The surface covered by this antibody Fv is a mostly helical patch on a bacterial Fe-S cluster protector protein, where a pair of histidines and a short loop lie among hydrophobic and charged side chains. Every structure described here, and every gain, loss or tie, comes from computation rather than measurement.

Target sequence: MAEVTCARCEKVGPALDHLPMAGARGTLVRSRICVPCWELWVEESKLLINHHGIEVADPQQRKRLYPIMAEFLKLPEL

Starting Fv: VH: EVQLQQSGPELVKPGASVKISCKTSGYSFKDYDMYWVKQSLGKSLEWIGGNYPRLDMTTYKQFFKGKATLTVDKSSSTAYMELRSLTSEDSAVYYCARQFSIRVLLYDFWGQGTSVTVSS VL: DIVMTQSQKFMSTSVGDRVSVTCKSSQNVKNVVAWYQQKPGQSPKALIYSASKRHSGVPDHFTGSGSGTDFTLTISNVQSADLAEYFCQQLYSAPHTFGGGTKLEIK

Predicted structure:
């Protein structure tokens, strides 16, 4: 099982075994974020989406989550 | 410290429009959501909609689409609600309210309210 | 839209009593419920968030409980200053709907 030194929690942990999203953003997350911290973001994002009524099928609304994700995961913005 | 100061009472005729302001101080305006709530005399609180500066988004309850327009001016830390084509059913006290944080979901500070009276 | 129902519009009580204000949601809102107090002529004031957590400065005789669809605000040892209207709100999804309110009267 591959491991990463997680950018968010700063611990060595299990790496994601698939791209969690398309493109360079997915590659960045898989290379830098451990499974537990990714799961925390998945739960956080569900709350944000429901609370604000974000239509995730709309790319323009979906893009508005990316800066928040980068801040949450302590990743650079793309 | 945190204050939401709303504009004064409005007495207007049917068909007019009003624009209510909500000037904020004591916190970073761009980091927090702002919501608008209607309270008719002797009635419950009705959610109108919200501005979300961090998401650059605005949402409305369906009933208020076409009635209310919510805008923000980040440079003056002020939120606005315009109500158009007023009728007597729009007579109410209108509140702005700040959401505390994305992790603590609560309208923790409210403006003092703006009374709108539509008289015939 | 999620409907929040407070089945009692008015409640009468006496100083020192324990009273419970109930709120039911039409859908599961997890614990994402807040409670507010509104006195005549004033703006609502925050009491409870996350169904059971007291907001800063709220007296400990206010307690919140419940999850999913059934929520309760309990006021123990009622004081005359607790004469107000109480509203629940779900913040789980937009629109963030309020209950119809419960007016607490002191006999």
């Amino acid at each position: 099982m591959a491991e990463v030194t997680c950018a968010r929690c700063e611990k060595v942990g299990p790496a994601l075994d698939h791209l969690p999203m398309a493109g360079a953003r997915g590659t960045l997350v898989r290379s830098r974020i451990c499974v537990p911290c990714w799961e925390l973001w998945v739960e956080e994002s569900k709350l944000l989406i429901n609370h604000h009524g974000i239509e995730v099928a709309d790319p323009q609304q979906r893009k508005r989550l990316y800066p928040i994700m980068a801040e949450f995961l302590k990743l650079p913005e793309l | 410290e945190v204050q939401l100061q709303q504009s004064g009472p409005e007495l207007v005729k049917p068909g007019a429009s009003v624009k209510i302001s909500c000037k904020t101080s004591g916190y970073s305006f761009k980091d927090y959501d702002m919501y608008w709530v209607k309270q008719s005399l002797g009635k419950s609180l009705e959610w109108i909609g919200g501005n979300y500066p961090r998401l650059d988004m605005t949402t409305y309850k369906q009933f208020f689409k076409g009635k209310a327009t919510l805008t923000v001016d980040k440079s003056s830390s002020t939120a606005y609600m315009e109500l158009r084509s007023l009728t007597s059913e729009d007579s109410a006290v209108y509140y702005c309210a700040r959401q505390f944080s994305i992790r603590v979901l609560l309208y923790d500070f409210w403006g003092q309210g703006t009374s709108v009276t539509v008289s015939s | 839209d999620i409907v929040m129902t407070q089945s009692q519009k008015f409640m009468s009580t006496s100083v020192g009593d324990r009273v419970s204000v109930t709120c039911k949601s039409s859908q599961n809102v997890k614990n994402v419920v807040a409670w507010y107090q509104q006195k005549p002529g004033q703006s609502p004031k925050a009491l409870i968030y996350s169904a059971s957590k007291r907001h800063s400065g709220v007296p400990d005789h206010f307690t919140g409980s419940g999850s999913g669809t059934d929520f309760t605000l309990t006021i123990s040892n009622v004081q005359s200053a607790d004469l107000a209207e109480y509203f629940c709100q779900q913040l789980y999804s937009a629109p963030h709907t309020f209950g119809g309110g419960t007016k607490l009267e002191i006999k």

Numbering runs sequentially along each chain, not by an antibody scheme. Binder residues are marked heavy-chain or light-chain, and unmarked residues belong to the target. Each design is compared with the parent, the best design up to that point.

Q: Light-chain S93 rests against N50, and the backbone of light-chain A94 hydrogen-bonds to those of N50 and H51. Is the variant with light-chain S93I and A94S a stronger binder?

A: Yes, it is predicted to be stronger, and it becomes the parent. The isoleucine still lies against N50, while the serine keeps only the backbone bond to N50. A larger side chain may cover N50 better, but neither swap can be credited alone.

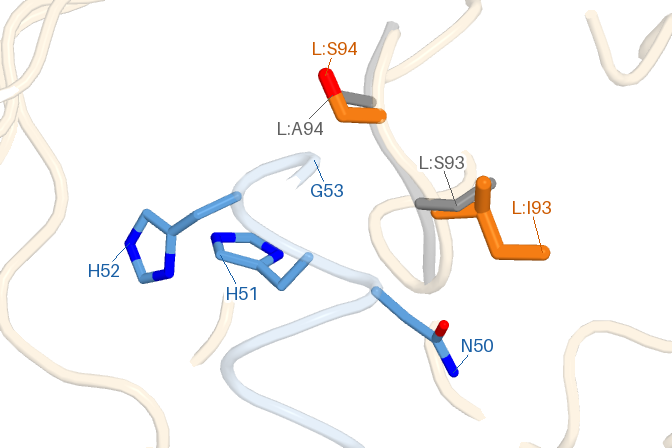
Light-chain S93I and A94S near N50, H51, H52 and G53, with old side chains gray, new ones orange and target residues blue. Throughout, dashed lines are the polar contacts of just the one model drawn; the text goes by what most predictions agree on, which may be fewer bonds.

Q: Heavy-chain L105, in CDR-H3, touches L47 and H51. Does L105F reduce affinity for the target?

A: No, predicted affinity rises, and the swap is carried forward. Phenylalanine meets the same residues, and its broad ring plausibly covers them more fully, although heavy-chain L55 slips off I54 and heavy-chain I102 off L48.

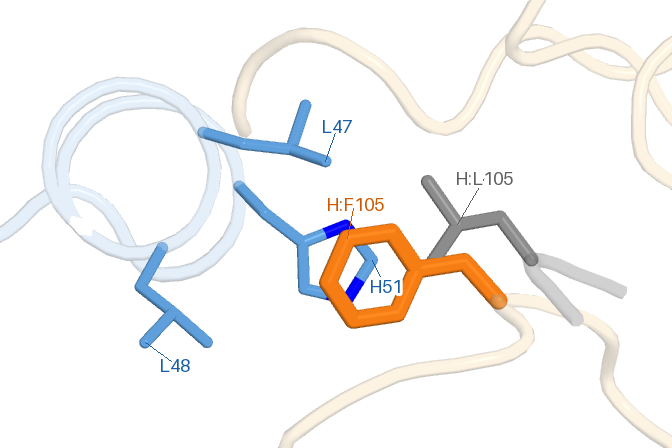
Heavy-chain L105F with L47, L48 and H51.

Q: Heavy-chain L55, in CDR-H2, nestles against H52, R64 and I68. In your view, does L55E make the binder stick better?

A: No, modelled binding gets worse. Glutamate forms a salt bridge with R64 but leaves H52 and I68. Heavy-chain Y35 also loses its bond to H51, and heavy-chain R54 its salt bridge to E71. An exposed charge pair seems a poor trade for hydrophobic packing.

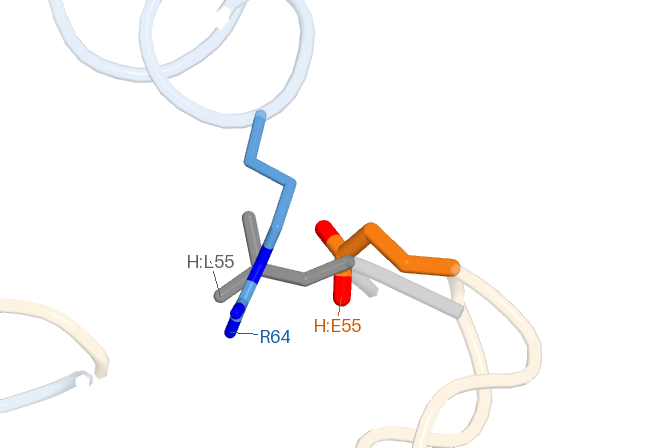
Heavy-chain L55E beside R64, with the old binder laid onto the new pose.

Q: Heavy-chain Y35 hydrogen-bonds to H51. Does Y35F improve complementarity at the interface?

A: No, computed binding worsens. Phenylalanine makes no lasting contact with the target. Since the swap removes only the hydroxyl, the lost bond to H51 is the likely cause.

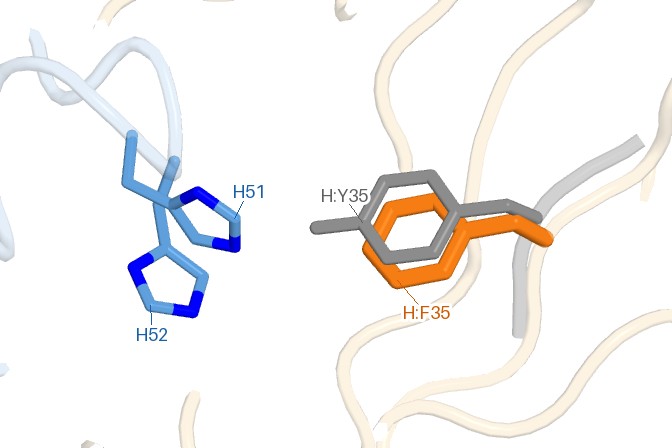
Heavy-chain Y35F with H51 and H52.

Q: Heavy-chain D33 hydrogen-bonds to H52. True or false: with D33L, the binder no longer binds as well as the parent.

A: True, it is expected to bind less well. Leucine touches H52 but cannot hydrogen-bond to it. Heavy-chain Y52 and L55 come away from H52, and heavy-chain Y35 loses its bond to H51. The aspartate may help position the histidines for their other partners.

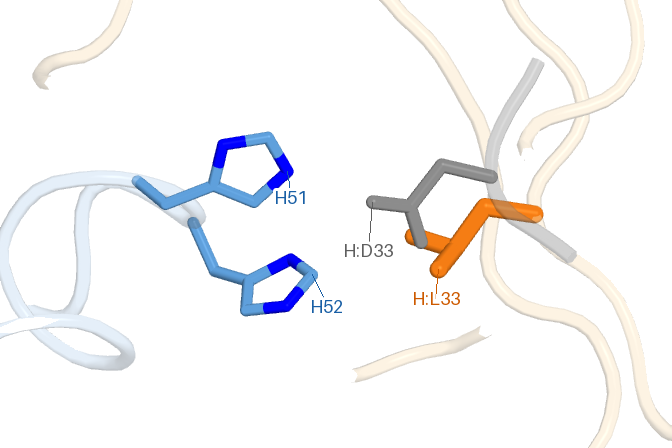
Heavy-chain D33L with H51 and H52.

Q: Heavy-chain L55 lies against H52, R64 and I68, and heavy-chain F105 against L47 and H51. Is the variant with L55A and F105T a stronger binder?

A: No, it is predicted to be much weaker. Alanine reaches only R64, threonine just grazes H51, and light-chain Y92 leaves L47. Shrinking both side chains probably strips away hydrophobic cover, though their shares of the loss are unknown.

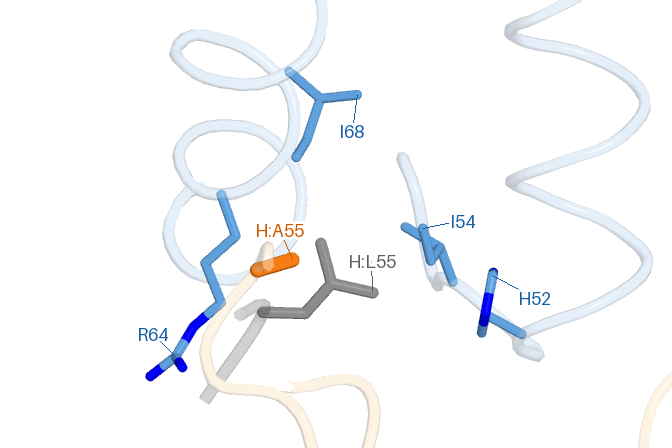
Heavy-chain L55A with H52, I54, R64 and I68.

Q: Heavy-chain F100 has no stable target contact, while heavy-chain F105 touches L47 and H51. Do F100K and F105P together reduce affinity?

A: No, predicted affinity holds about steady, and the parent stays. Neither new residue engages the target, but heavy-chain I102 now reaches L47 and L48, and heavy-chain R54 reaches I68. These new contacts may make up for the missing ring.

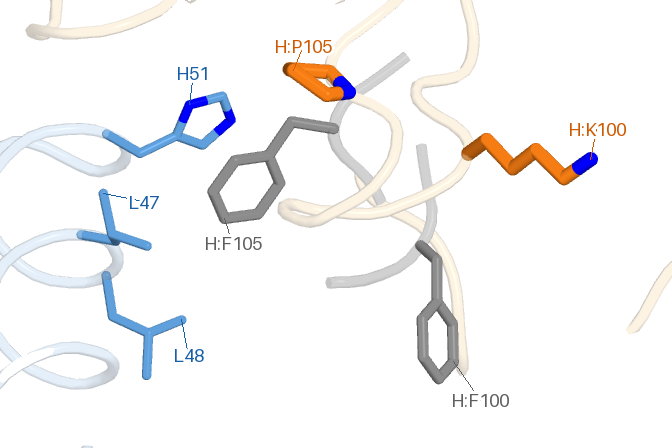
Heavy-chain F100K and F105P with L47, L48 and H51.

Q: Heavy-chain R54 forms a salt bridge with E71, and light-chain I93 touches N50. Would you say that heavy-chain R54K with light-chain I93S makes the binder stick better?

A: No, binding is modelled as worse. Lysine keeps the salt bridge and touches I68, and serine still meets N50. Heavy-chain D31 now sits near E71, so repulsion between like charges may contribute, but the loss cannot be assigned to either swap.

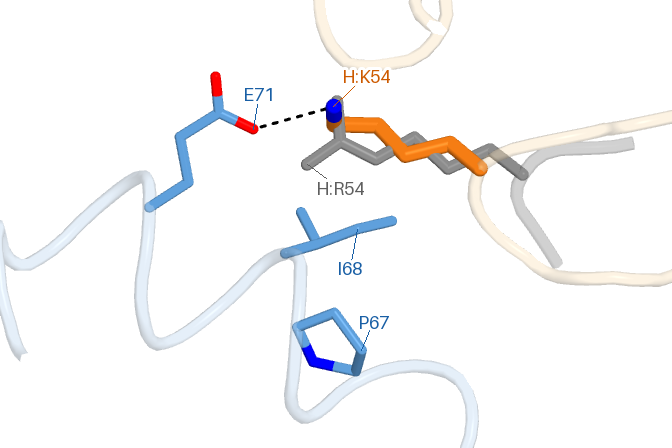
Heavy-chain R54K with P67, I68 and E71.

Q: Heavy-chain R103, which forms a salt bridge with E44 in the starting design, only brushes it in the parent. Does R103F improve complementarity?

A: Yes, computed binding improves, and this design becomes the parent. The ring settles against E44, I68, E71 and F72, and heavy-chain L55 regains I54. Despite the glutamates, this spot seems to suit an aromatic group, which can cover I68, F72 and the carbon stems of the acidic side chains.

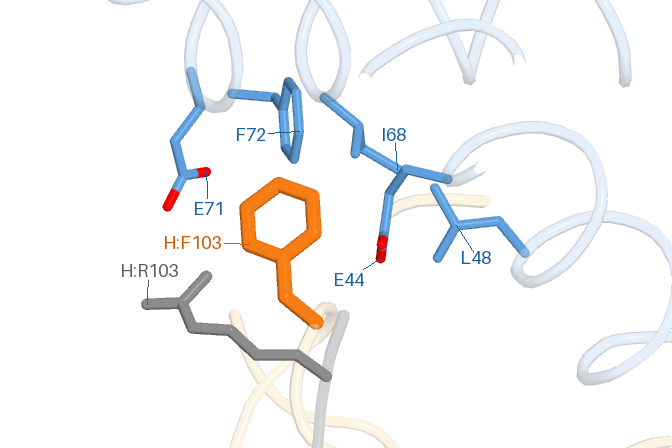
Heavy-chain R103F with E44, L48, I68, E71 and F72.

Q: Heavy-chain I102 now rests on I68, and light-chain V32 is in faint contact with L47. True or false: with heavy-chain I102N and light-chain V32Y, the binder no longer matches the parent.

A: True, it is predicted to bind less well. Tyrosine gains a hold on L47, but asparagine finds no steady partner. Heavy-chain L55 and F103 also leave I68, and heavy-chain Y35 loses its bond to H51. Uncovering I68 is a plausible cost, though either swap could be responsible.

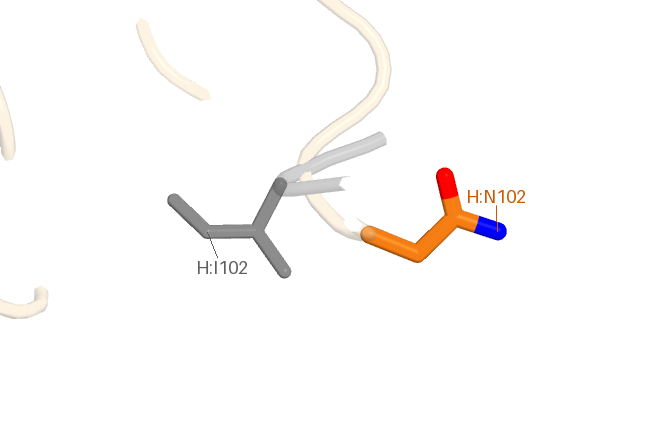
Heavy-chain I102N, with the old binder laid onto the new pose and no target residue near enough to draw.

Q: Heavy-chain F105 now spans L47, L48 and H51, and light-chain I93 touches N50. Is the variant with heavy-chain F105I and light-chain I93V a stronger binder?

A: No, it is expected to be far weaker. Isoleucine keeps L47 and H51 but misses L48, and valine stays on N50. Such modest changes do not explain so large a drop, especially as the earlier design with proline at heavy-chain 105 holds its ground.

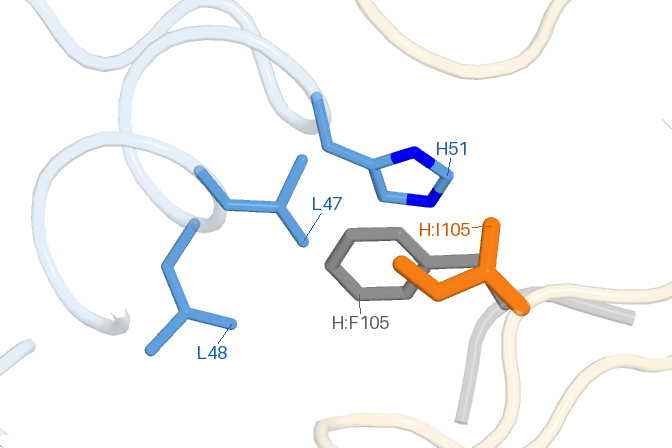
Heavy-chain F105I with L47, L48 and H51.

Q: Heavy-chain D33 still hydrogen-bonds to H52. Does D33T reduce affinity?

A: Yes, computed affinity falls. Threonine hardly reaches H52, and heavy-chain Y52 and L55 lose that histidine, although heavy-chain M57 moves onto it. Being small and polar is apparently not enough to replace the carboxylate.

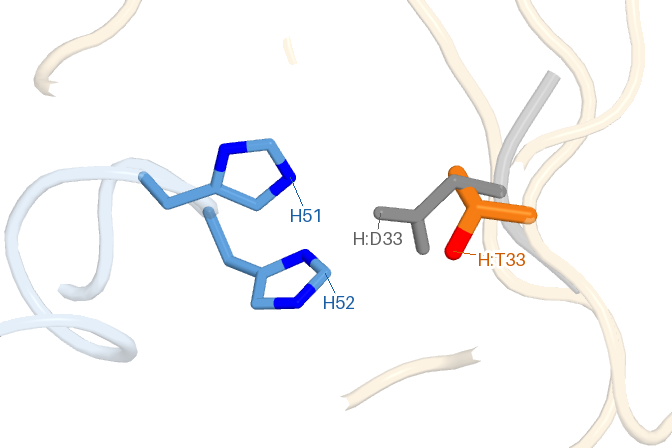
Heavy-chain D33T with H51 and H52.

Q: Heavy-chain R54 pairs with E71 and bonds through its backbone to R64, while heavy-chain L55 touches H52, I54, R64 and I68. Do you think R54Y with L55A makes the binder stick better?

A: No, predicted binding is much worse. Tyrosine lies against P67 and I68 and hydrogen-bonds to the P67 backbone, but the salt bridge is gone, and alanine again touches only R64. Both designs containing L55A fall steeply, which casts suspicion on that swap without isolating it.

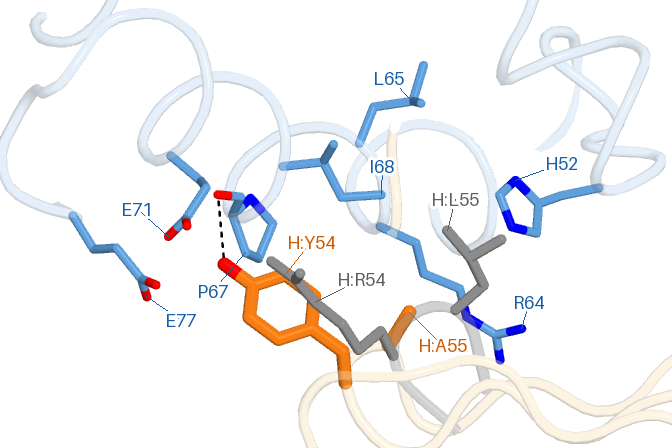
Heavy-chain R54Y and L55A with H52, R64, P67, I68 and E71 among the residues drawn.

Q: Heavy-chain D33 bonds to H52, and light-chain I93 sits against N50. Does heavy-chain D33H with light-chain I93Q improve complementarity?

A: No, modelled binding worsens sharply. The new histidine both touches and hydrogen-bonds to H52, and glutamine stays on N50. Yet heavy-chain Y52 and L55 lose H52, and heavy-chain Y35 loses its bond to H51. A hydrogen bond alone may not substitute for aspartate's shape and charge, though the light-chain swap could share the blame.

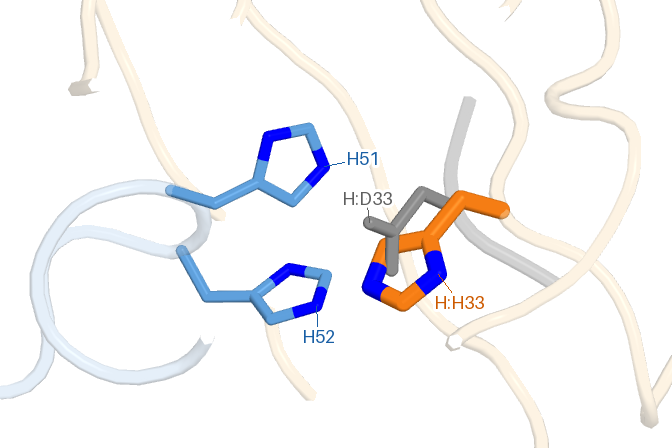
Heavy-chain D33H with H51 and H52.

Q: Heavy-chain Y35 bonds to H51, and heavy-chain R54 to R64 and E71. True or false: with Y35R and R54S, the binder no longer binds as well as the parent.

A: True, and the predicted loss is large. Arginine keeps a hydrogen bond to H51, but serine makes no lasting contact, and heavy-chain D33 loses its bond to H52. The missing salt bridge and a disturbed histidine site may both contribute.

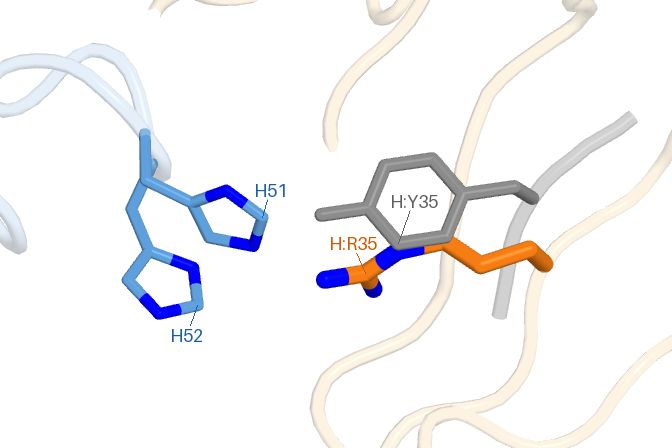
Heavy-chain Y35R with H51 and H52.

Q: Light-chain Y92 touches L47, hydrogen-bonds to N50 and makes a backbone-to-backbone bond with H51. Is the Y92K variant a stronger binder?

A: No, it is predicted to bind about as well, so the parent stays. Lysine retains only the backbone bond, and light-chain I93 comes off N50. This suggests that the main chain matters more here than the tyrosine ring.

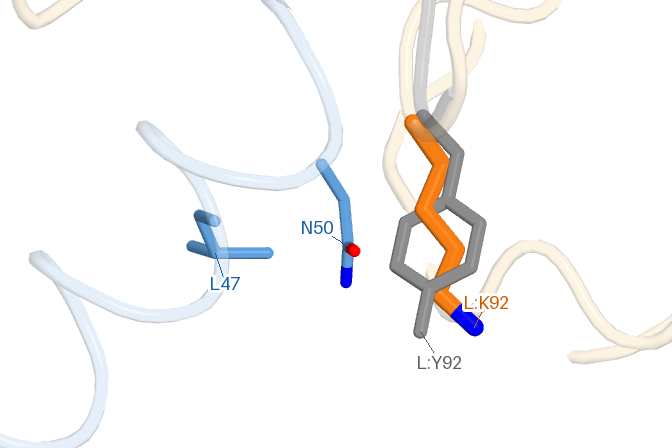
Light-chain Y92K with L47 and N50.

Q: Light-chain I93 lies against N50. Does I93T reduce affinity?

A: No, computed affinity is roughly steady, and the swap is not kept. Threonine hydrogen-bonds to the N50 backbone, and light-chain Y92 gains contact with N50, while light-chain S94 loses its backbone bond there. The gains and losses appear to cancel.

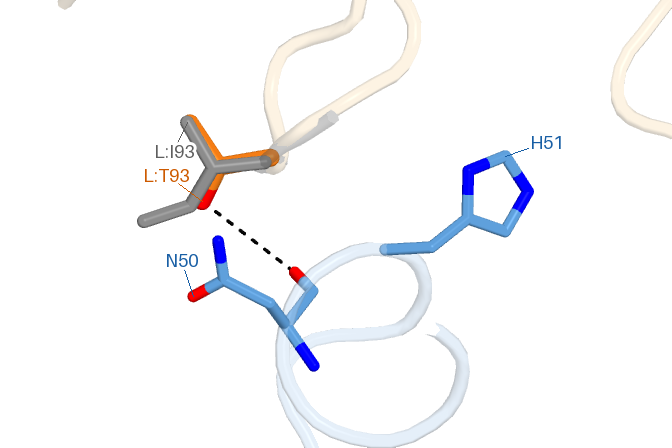
Light-chain I93T with N50 and H51.

Q: Light-chain L91 presses against H51 and bonds to it through its backbone. In your opinion, does L91V make the binder stick better?

A: No, predicted binding stays about where it was, and the parent is retained. Valine preserves both interactions, so a shorter hydrophobic side chain seems sufficient.

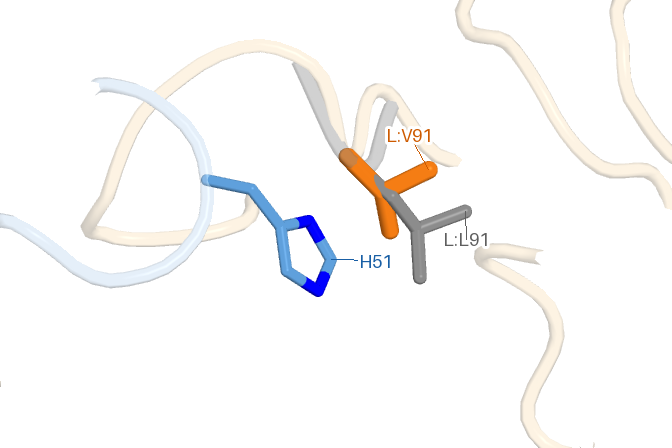
Light-chain L91V beside H51.

The best design overall carries light-chain S93I and A94S with heavy-chain L105F and R103F. It is predicted to bind far better than the starting Fv, with a confidently modelled interface.

Final Fv: VH: EVQLQQSGPELVKPGASVKISCKTSGYSFKDYDMYWVKQSLGKSLEWIGGNYPRLDMTTYKQFFKGKATLTVDKSSSTAYMELRSLTSEDSAVYYCARQFSIFVFLYDFWGQGTSVTVSS VL: DIVMTQSQKFMSTSVGDRVSVTCKSSQNVKNVVAWYQQKPGQSPKALIYSASKRHSGVPDHFTGSGSGTDFTLTISNVQSADLAEYFCQQLYISPHTFGGGTKLEIK

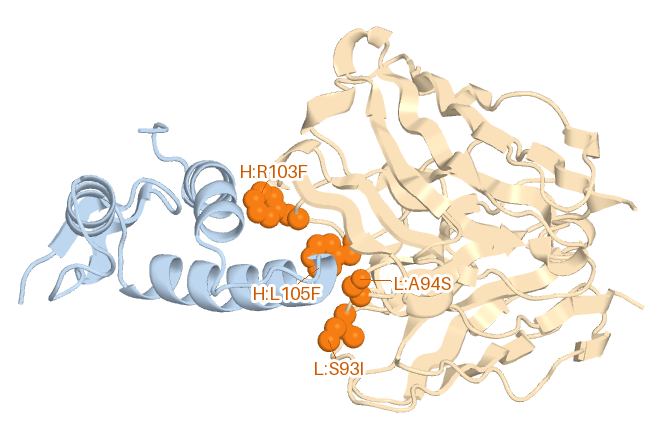
The whole final complex, with the target pale blue, the binder pale orange and side chains that differ from the start as orange spheres.

Q: What does this target want from a binder?

A: The predictions favor precise polar partners for its histidines, surrounded by hydrophobic packing. Heavy-chain D33 serves H52, and heavy-chain Y35 offers its hydroxyl to H51. Heavy-chain Q99 and light-chain H96 also hydrogen-bond to H51, though neither is tested. Around this core, the models favor leucine at heavy-chain 55 and phenylalanine at heavy-chain 103, beside I68 and F72, and at heavy-chain 105, over L47, L48 and H51. The last of these is less clear-cut, since proline paired with F100K ties with its parent. Heavy-chain R54, facing E71, and heavy-chain I102, on I68, look worth keeping, though they are only changed alongside other residues.

Light-chain positions 91 to 94 grip N50 and H51 largely through the backbone, and tolerate valine at 91, lysine at 92 or threonine at 93. The predictions argue against replacing heavy-chain D33, removing the heavy-chain Y35 hydroxyl, or trading the packing of heavy-chain L55 for a salt bridge, and probably against shrinking that leucine.